# A minibinder against mRNA interferase

The target was mRNA interferase from Butyrivibrio: MVRRGEIYLADLGAGVGSEQKGERPVIIVQNNKGNKYSPTVSVVPITTKIHKSAGMPTHVLLGKIAGLDMESACMAEQVMTIDKKRLIARIGKLPENVMSRDIAKALNIQLDLKVGKKRNGKD

The starting minibinder was: MTRAEAEALAREYRASMTPEEARDLALFARFFRRVYFQLRADGVSLEERRQIARRLYEINGFSPAVYDD

The predicted pose of the binder on its target:
């Protein structure tokens, strides 16, 4: 079963225009109930072109953690839902603090999410 | 690189590892990606690379459960 925070090599296909494409790592950002029962999974793709990440609030620099062998960043603005059949192999997992703080913040910015209370005073 | 050669490399990888190293997914994933992308460079189809990937994980004691039907 795939789990939230895991990193997979995935085949994103050919794509159109600026869509992320090809065989690349992706982060599982879907809740684990969905991960168990759905044929699809929501993911955020990872890039090694980190020079483009400066000043982008929807990018999270990941370094070489979690089975990544090059300096990497994820691109929350490229969040997508794919069929689980596009997943090729599990290559690592991000720490929960990265998922719950950094990835969650980037997704909130991308999707303009407001949930419950005011944030803990850090923007 | 052929399927048989990739599987032989995976067996050599496992044989060279301590028990602790053999359980390290991140370490195995680096080896796996080198083999996987060499197969692609040699023109092995995506469908065959997926089957080989499953075998490499199995040979090294990692679950291929991502491919559950």
């Amino acid at each position: 079963m795939v789990r939230r925070g895991e990193i997979y090599l995935a085949d994103l296909g050919a794509g159109v225009g600026s869509e992320q494409k090809g065989e690349r790592p992706v982060i599982i950002v879907q809740n684990n109930k969905g991960n168990k029962y759905s044929p699809t999974v929501s993911v955020v793709p990872i890039t090694t072109k980190i020079h483009k990440s400066a000043g982008m609030p929807t990018h999270v620099l990941l370094g070489k953690i979690a089975g990544l062998d090059m300096e990497s960043a994820c691109m929350a603005e490229q969040v997508m839902t794919i069929d689980k059949k596009r997943l090729i192999a599990r290559i690592g997992k991000l720490p929960e603090n990265v998922m719950s703080r950094d990835i969650a913040k980037a997704l909130n910015i991308q999707l303009d999410l407001k949930v419950g209370k005011k944030r803990n005073g850090k923007d | 690189m052929t399927r048989a050669e990739a599987e032989a490399l995976a067996r050599e990888y496992r044989a060279s590892m301590t028990p602790e190293e053999a359980r390290d997914l991140a370490l195995f994933a680096r080896f796996f990606r080198r083999v996987y992308f060499q197969l692609r460079a040699d023109g092995v189809s995506l469908e065959e690379r997926r089957q080989i990937a499953r075998r490499l994980y199995e040979i090294n004691g990692f679950s291929p459960a991502v491919y559950d039907d």

All structures, and all verdicts on whether binding rose, fell or held steady, were computed rather than measured.

## Helix 3 and its neighbours

The first step, p.Arg33His/p.Arg40Glu, changed two arginines in the binder's helix 3. Arg33 had hydrogen-bonded to the backbone of target Gly67, paired with target Asp69 and rested on target Ile91, while Arg40 had formed a salt bridge with target Glu23. The pair was predicted to be highly deleterious, so the starting design remained the parent, the best design so far. No reliable complex emerged. Glu40 may have repelled target Glu23, although His33 could also have contributed.

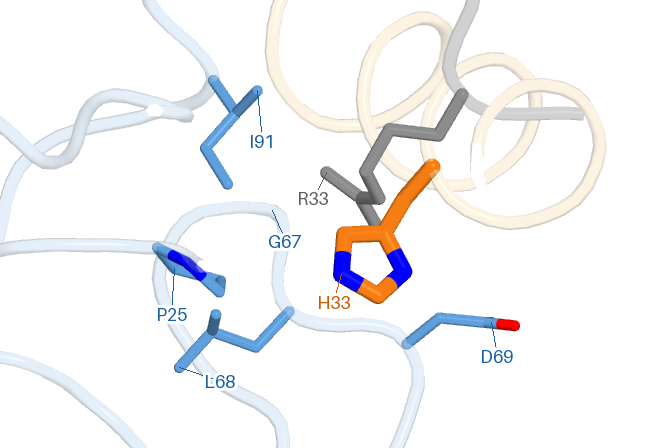
p.Arg33His near target Gly67, Asp69 and Ile91, with the old side chain gray, the new one orange and target residues blue. In every panel, a dashed line is a polar contact in that particular model; the text goes by what most predictions agree on, which may be fewer bonds.

Step 2, p.Arg40Lys/p.Ala65Gly, altered the same salt bridge and a binder loop alanine that had grazed target Met1. It was predicted to be beneficial and became the parent. Lys40 kept the bridge and also packed against target Glu23, while Gly65 brushed target Met1, Val2 and Tyr8. Binder Pro64 gained packing on target Ala89 and a backbone hydrogen bond with target Arg90. Glycine's flexibility may have let the loop settle, though this step did not separate the replacements.

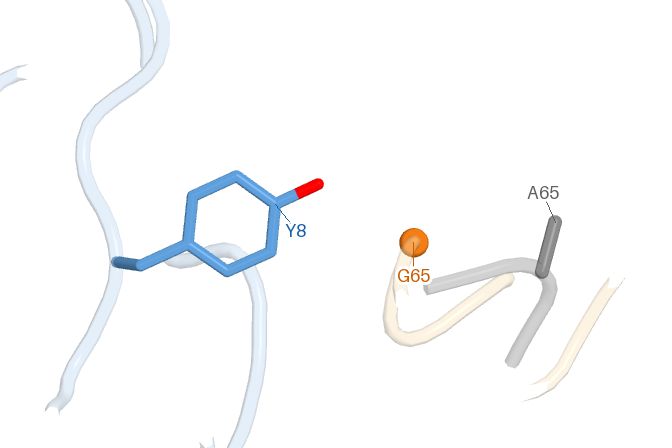
p.Ala65Gly near target Tyr8, with the old binder laid onto the new pose.

In step 3, p.Ala29His/p.Phe37Asn replaced an alanine lying against target Ile91 and a phenylalanine contacting target Leu9 and Glu23. The variant ranked far lower and could not be placed with confidence. Histidine may have crowded a tight spot, or asparagine may have covered the target's leucine poorly.

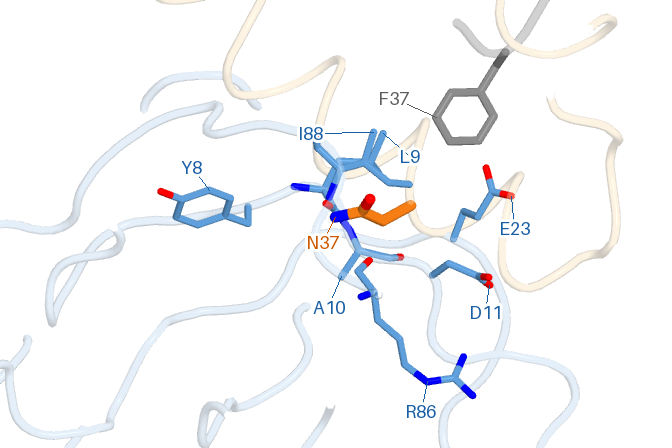
p.Phe37Asn laid onto the parent's pose, near target Leu9, Glu23 and Ile88.

Step 4 was a single replacement, p.Lys40Ile, of the lysine paired with target Glu23. It was predicted to destabilize the complex severely. Ile40 still touched the glutamate but could not balance its charge, and binder Arg33 lost its bond to target Gly67. Packing alone apparently could not substitute for a positive charge here.

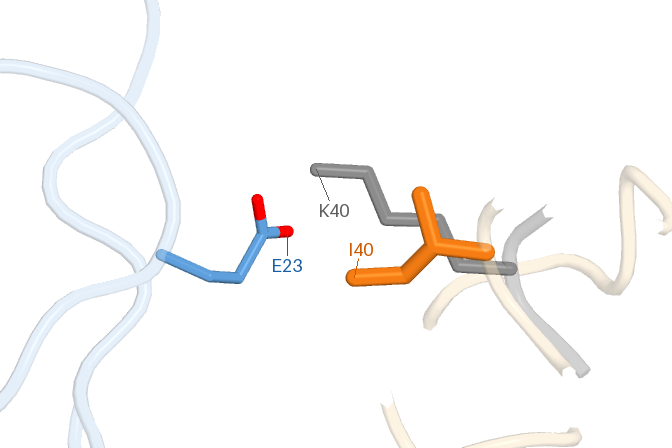
p.Lys40Ile beside target Glu23.

Step 5, p.Arg30Gly/p.Phe37Tyr, removed a side chain resting on target Asp69 and added a hydroxyl to the ring against target Leu9 and Glu23. It ranked lower. Gly30 made no lasting contact, and Tyr37 only skimmed target Leu9, so lost packing at either site could have been responsible.

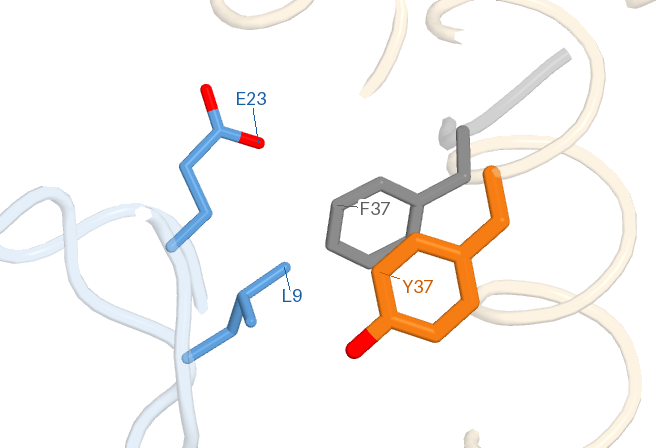
p.Phe37Tyr beside target Leu9 and Glu23.

Step 6, p.Arg30His/p.Arg50Glu, changed the same neighbour of target Asp69 and a helix 4 arginine that had hydrogen-bonded to the backbone of target Lys85 and Leu87. It was predicted to be very damaging, and no dependable pose was found. Glutamate cannot donate hydrogen bonds to backbone carbonyls and may have been repelled by them, but the share due to His30 was unknown.

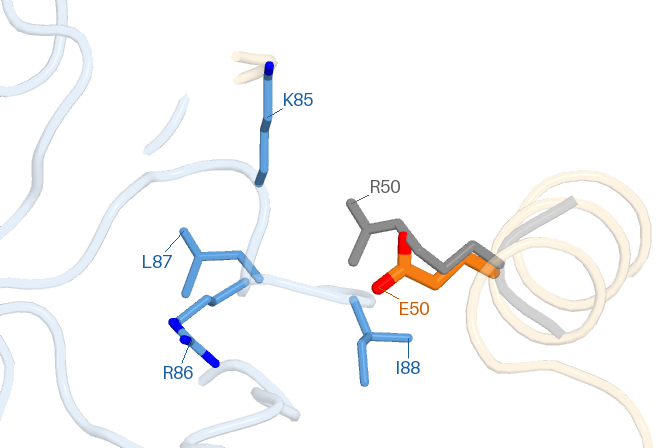
p.Arg50Glu laid onto the parent's pose, near target Lys85 through Ile88.

## Around target Ile91, Arg90 and Glu23

Step 7, p.Arg33Met, replaced the arginine that touched target Ile91 and bonded to the backbone of target Gly67. Predicted to stabilize the complex, it was carried forward. Met33 lay against both Leu9 and Ile91 of the target, suggesting that a flexible nonpolar chain suited this patch better than a charged one. Binder Arg30, Arg50 and Tyr57 also gained packing on target Gly67, Ile88 and Arg90, respectively.

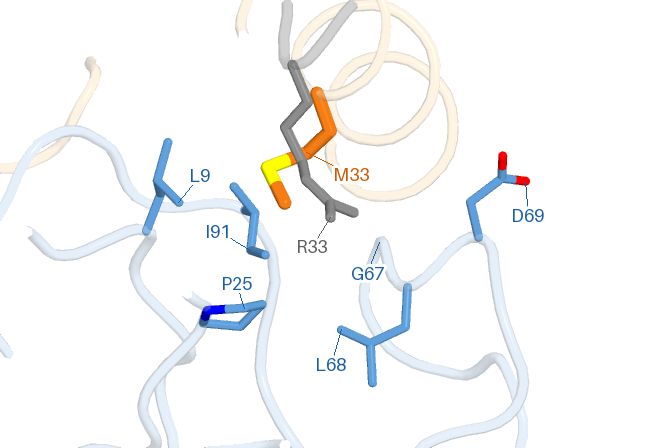
p.Arg33Met among target Leu9, Pro25, Gly67 and Ile91.

Step 8 was p.Leu25Phe/p.Tyr57Phe. Leu25 had contacted target Arg90 and Ile91, while Tyr57 had covered target Ala89 and Arg90 and bonded to the latter's backbone. The design ranked far below the parent and had no trustworthy pose. A bulky ring at position 25, the missing hydroxyl at 57, or both might have disturbed the fit.

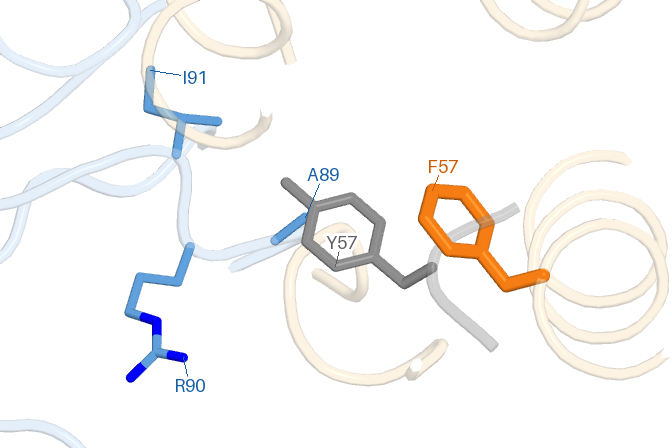
p.Tyr57Phe laid onto the parent's pose, near target Ala89, Arg90 and Ile91.

In step 9, p.Lys40Leu/p.Arg49Ala exchanged both binder residues that formed salt bridges with target Glu23. This was predicted to be strongly deleterious. The binder's placement was uncertain, but leaving the glutamate without a positive partner was a likely cause, consistent with step 4.

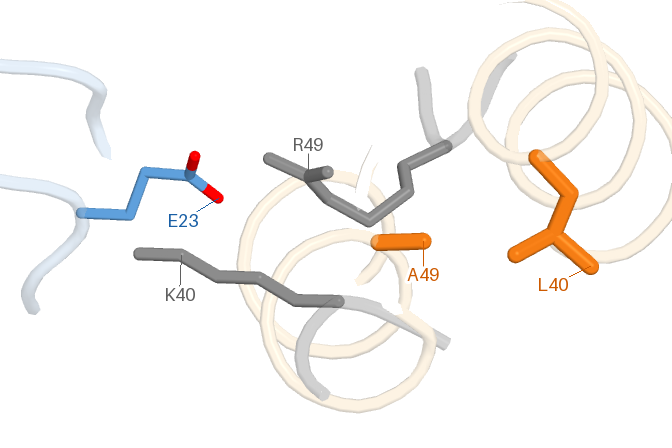
p.Lys40Leu/p.Arg49Ala laid onto the parent's pose, near target Glu23.

Step 10, p.Ala29Gly/p.Pro64Thr, changed the alanine against target Ile91 and the loop proline that contacted target Ala89 and the backbone of target Arg90. It was predicted to be advantageous and gave the new parent. Gly29 only grazed target Gly67 and Ile91, and Thr64 kept the proline's contacts. Binder Leu25, Met33 and Arg34 gained packing on target Gly92, Pro25 and Asp69, respectively. Removing a methyl group may have let helix 3 sit closer, though a less rigid loop could also have helped.

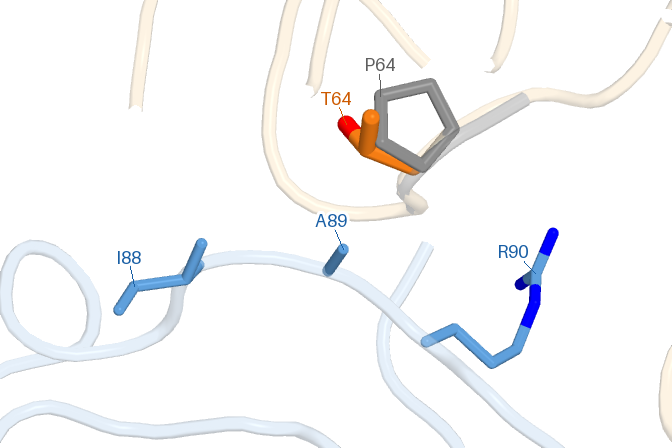
p.Pro64Thr beside target Ile88, Ala89 and Arg90.

## The target's Gly67 loop and Leu9 patch

Step 11 was p.Arg30Ala/p.Tyr36Phe. Arg30 had stretched along target Gly67, Leu68 and Asp69, forming a salt bridge with the aspartate. Tyr36 had packed against target Leu9, Glu23 and Ile88 and hydrogen-bonded to the glutamate. The pair was predicted to be neutral and was not kept. Ala30 touched target Asp69 and made a backbone hydrogen bond with target Gly67, while Phe36 retained the nonpolar contacts. The lost polar bonds seemed dispensable, or were offset by gains such as binder Leu46 meeting target Asp11 and Glu23.

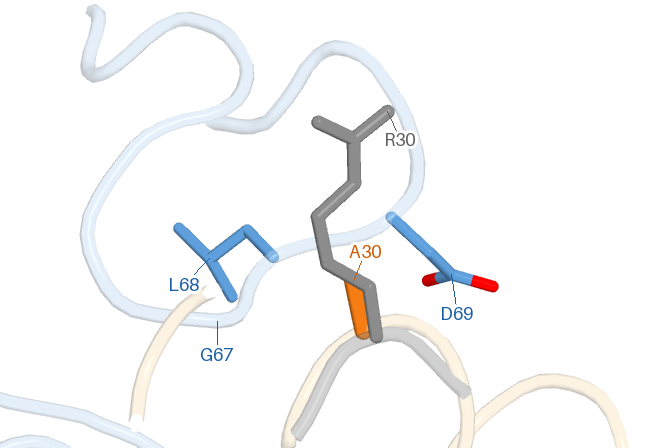
p.Arg30Ala beside target Gly67, Leu68 and Asp69.

Step 12, p.Arg30Ile/p.Tyr36Gly, replaced the same residues, which again bore on the target's loop and Leu9 patch. It ranked lower. Ile30 still contacted target Gly67 and Asp69, but Gly36 scarcely reached the target, and binder Lys40 lost its salt bridge. Set against step 11, this suggested that the ring at position 36 mattered more than its hydroxyl.

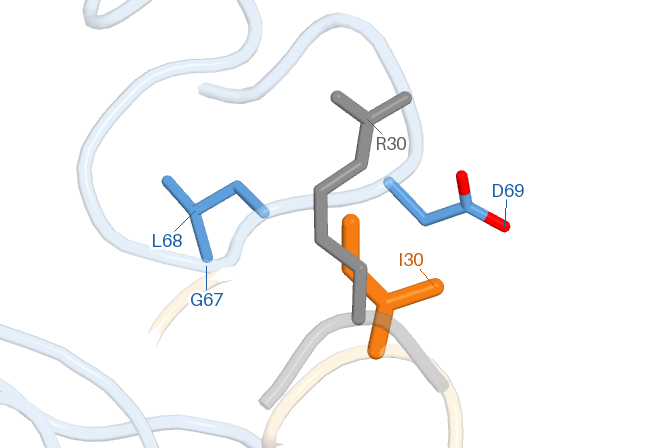
p.Arg30Ile beside target Gly67, Leu68 and Asp69.

In step 13, p.Ala8Arg/p.Met33Leu changed a helix 1 residue with no persistent target contact and the methionine against target Leu9, Pro25 and Ile91. It was predicted to be tolerated, and the parent stayed. Arg8 likewise found no steady partner, while Leu33 contacted target Leu9, Asp69 and Ile91. The patch seemed to favor nonpolar character rather than methionine specifically.

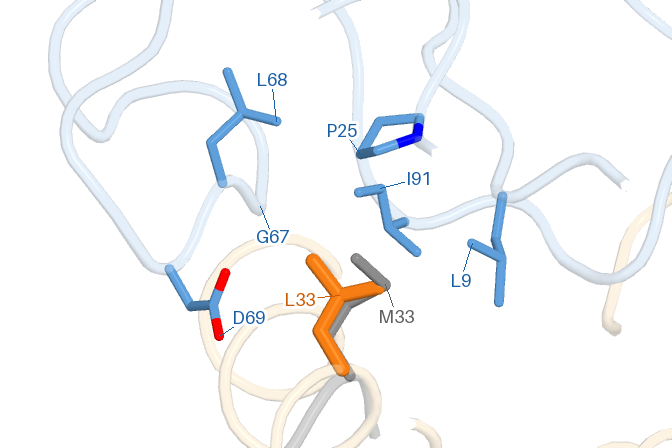
p.Met33Leu among target Leu9, Pro25, Asp69 and Ile91.

## The target's exposed backbone and acidic side chains

Step 14 was p.Arg50Lys/p.Tyr57Phe. Arg50 had bonded to the backbone of target Lys85, Arg86 and Leu87 and touched target Ile88, and Tyr57 had bonded to the backbone of target Arg90. The variant ranked about level with the parent and was not adopted. Those hydrogen bonds vanished, but Lys50 stayed against target Ile88, and Phe57 against target Ala89 and Arg90. Keeping the charge and the ring apparently sufficed. This cast suspicion on Phe25 in step 8, although the parent had since changed.

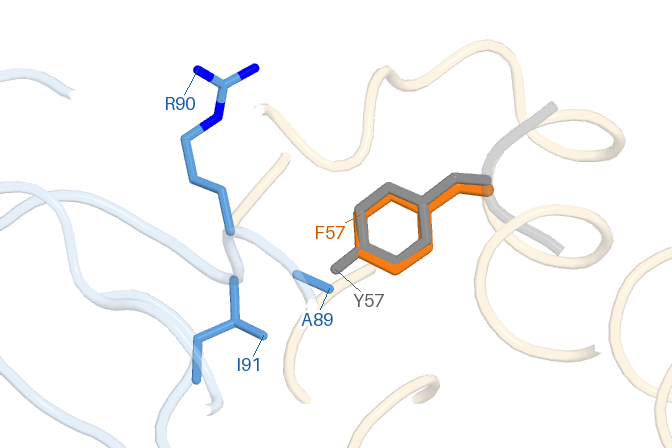
p.Tyr57Phe beside target Ala89, Arg90 and Ile91.

Step 15, p.Ala26Glu/p.Arg34Leu, replaced an alanine touching target Ala66 and an arginine paired with target Asp69. It was predicted to be neutral, leaving the parent in place. Glu26 contacted target Ala66, Gly67 and Gly92 and bonded to the backbone of target Lys93, whereas Leu34 hardly met the aspartate. A gain may have cancelled a loss, or neither mattered much.

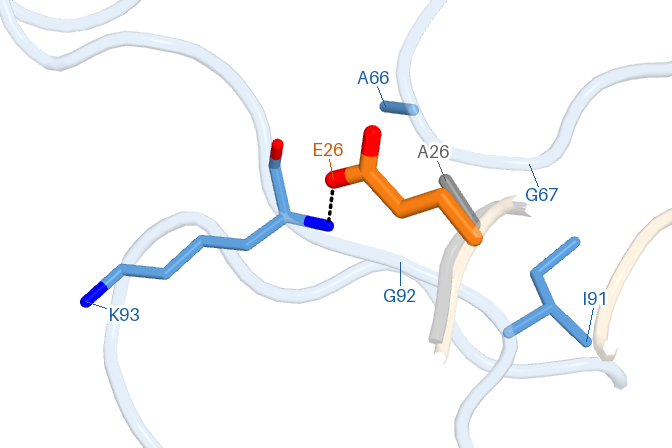
p.Ala26Glu near target Ala66, Gly67, Gly92 and Lys93.

Step 16, p.Arg30Gly/p.Tyr36Ile, changed the arginine along the target's Gly67 loop and the tyrosine over target Leu9, Glu23 and Ile88. It was predicted to be damaging. Gly30 merely brushed that loop, and Ile36 made only faint contact with target Leu9. A branched aliphatic chain probably could not fill the ring's space, although Gly30, also present in step 5, may have contributed.

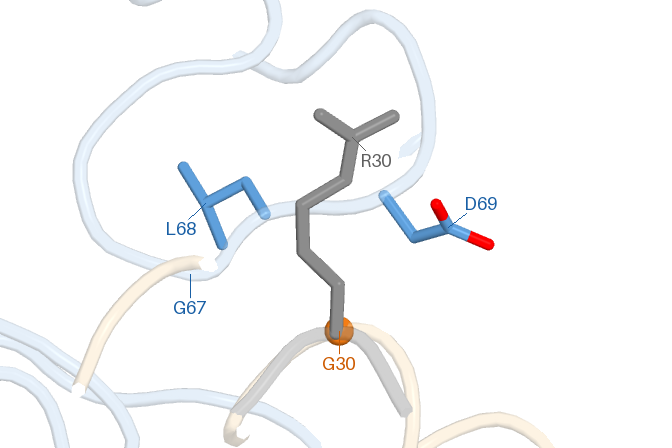
p.Arg30Gly beside target Gly67, Leu68 and Asp69.

Step 17, p.Lys40Arg, returned the lysine paired with target Glu23 to the original arginine. It was predicted to be neutral and was not retained. Arg40 kept the salt bridge, so either positive side chain seemed adequate. This hinted that the gain in step 2 owed more to Gly65.

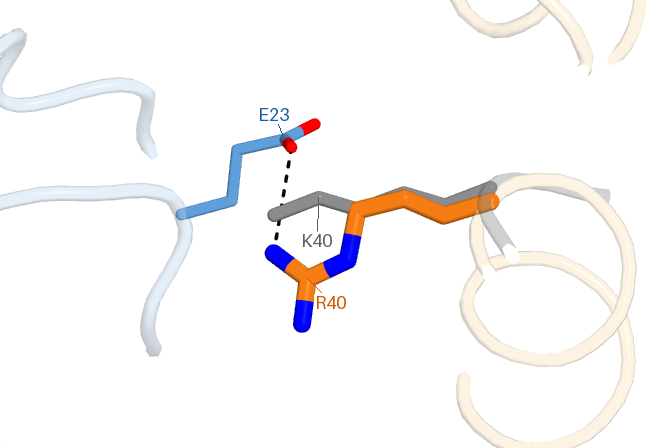
p.Lys40Arg beside target Glu23.

## The whole interface

The best design came from step 10, carried p.Ala29Gly/p.Arg33Met/p.Arg40Lys/p.Pro64Thr/p.Ala65Gly, and ranked far higher than the start, with a confidently predicted interface. Its sequence was: MTRAEAEALAREYRASMTPEEARDLALFGRFFMRVYFQLKADGVSLEERRQIARRLYEINGFSTGVYDD

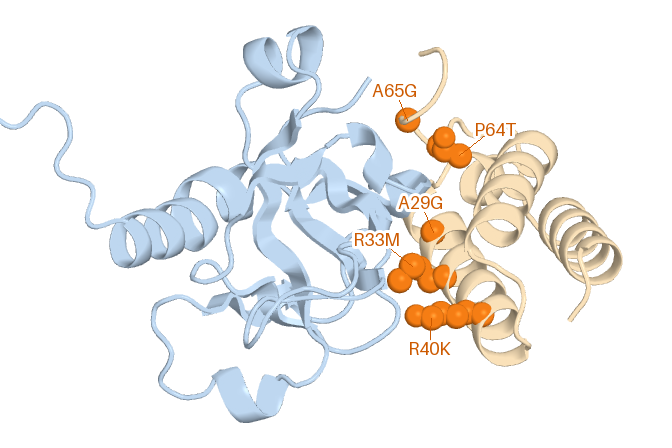
The final complex, with the target pale blue, the binder pale orange and side chains that differ from the start as orange spheres.

The predictions favored a nonpolar binder face over target Leu9, Ile88, Ala89 and Ile91: methionine or leucine at position 33, aromatic rings at 36 and 57, and phenylalanine at 37, alongside Leu25 and the untested Phe32. They favored lysine or arginine at 40, joining binder Arg49 against target Glu23, and a positive side chain at 50 near target Ile88. The best design also had glycine at 29 and a Thr64–Gly65 loop bonded to the backbone of target Arg90, though none of these replacements was tested alone.

The clearest thing to avoid was losing the positive charge at binder position 40. Paired replacements also argued, less directly, against added bulk at 25 or 29, glycine at 30, a nonaromatic residue at 36, added polarity at 37 and an acid at 50.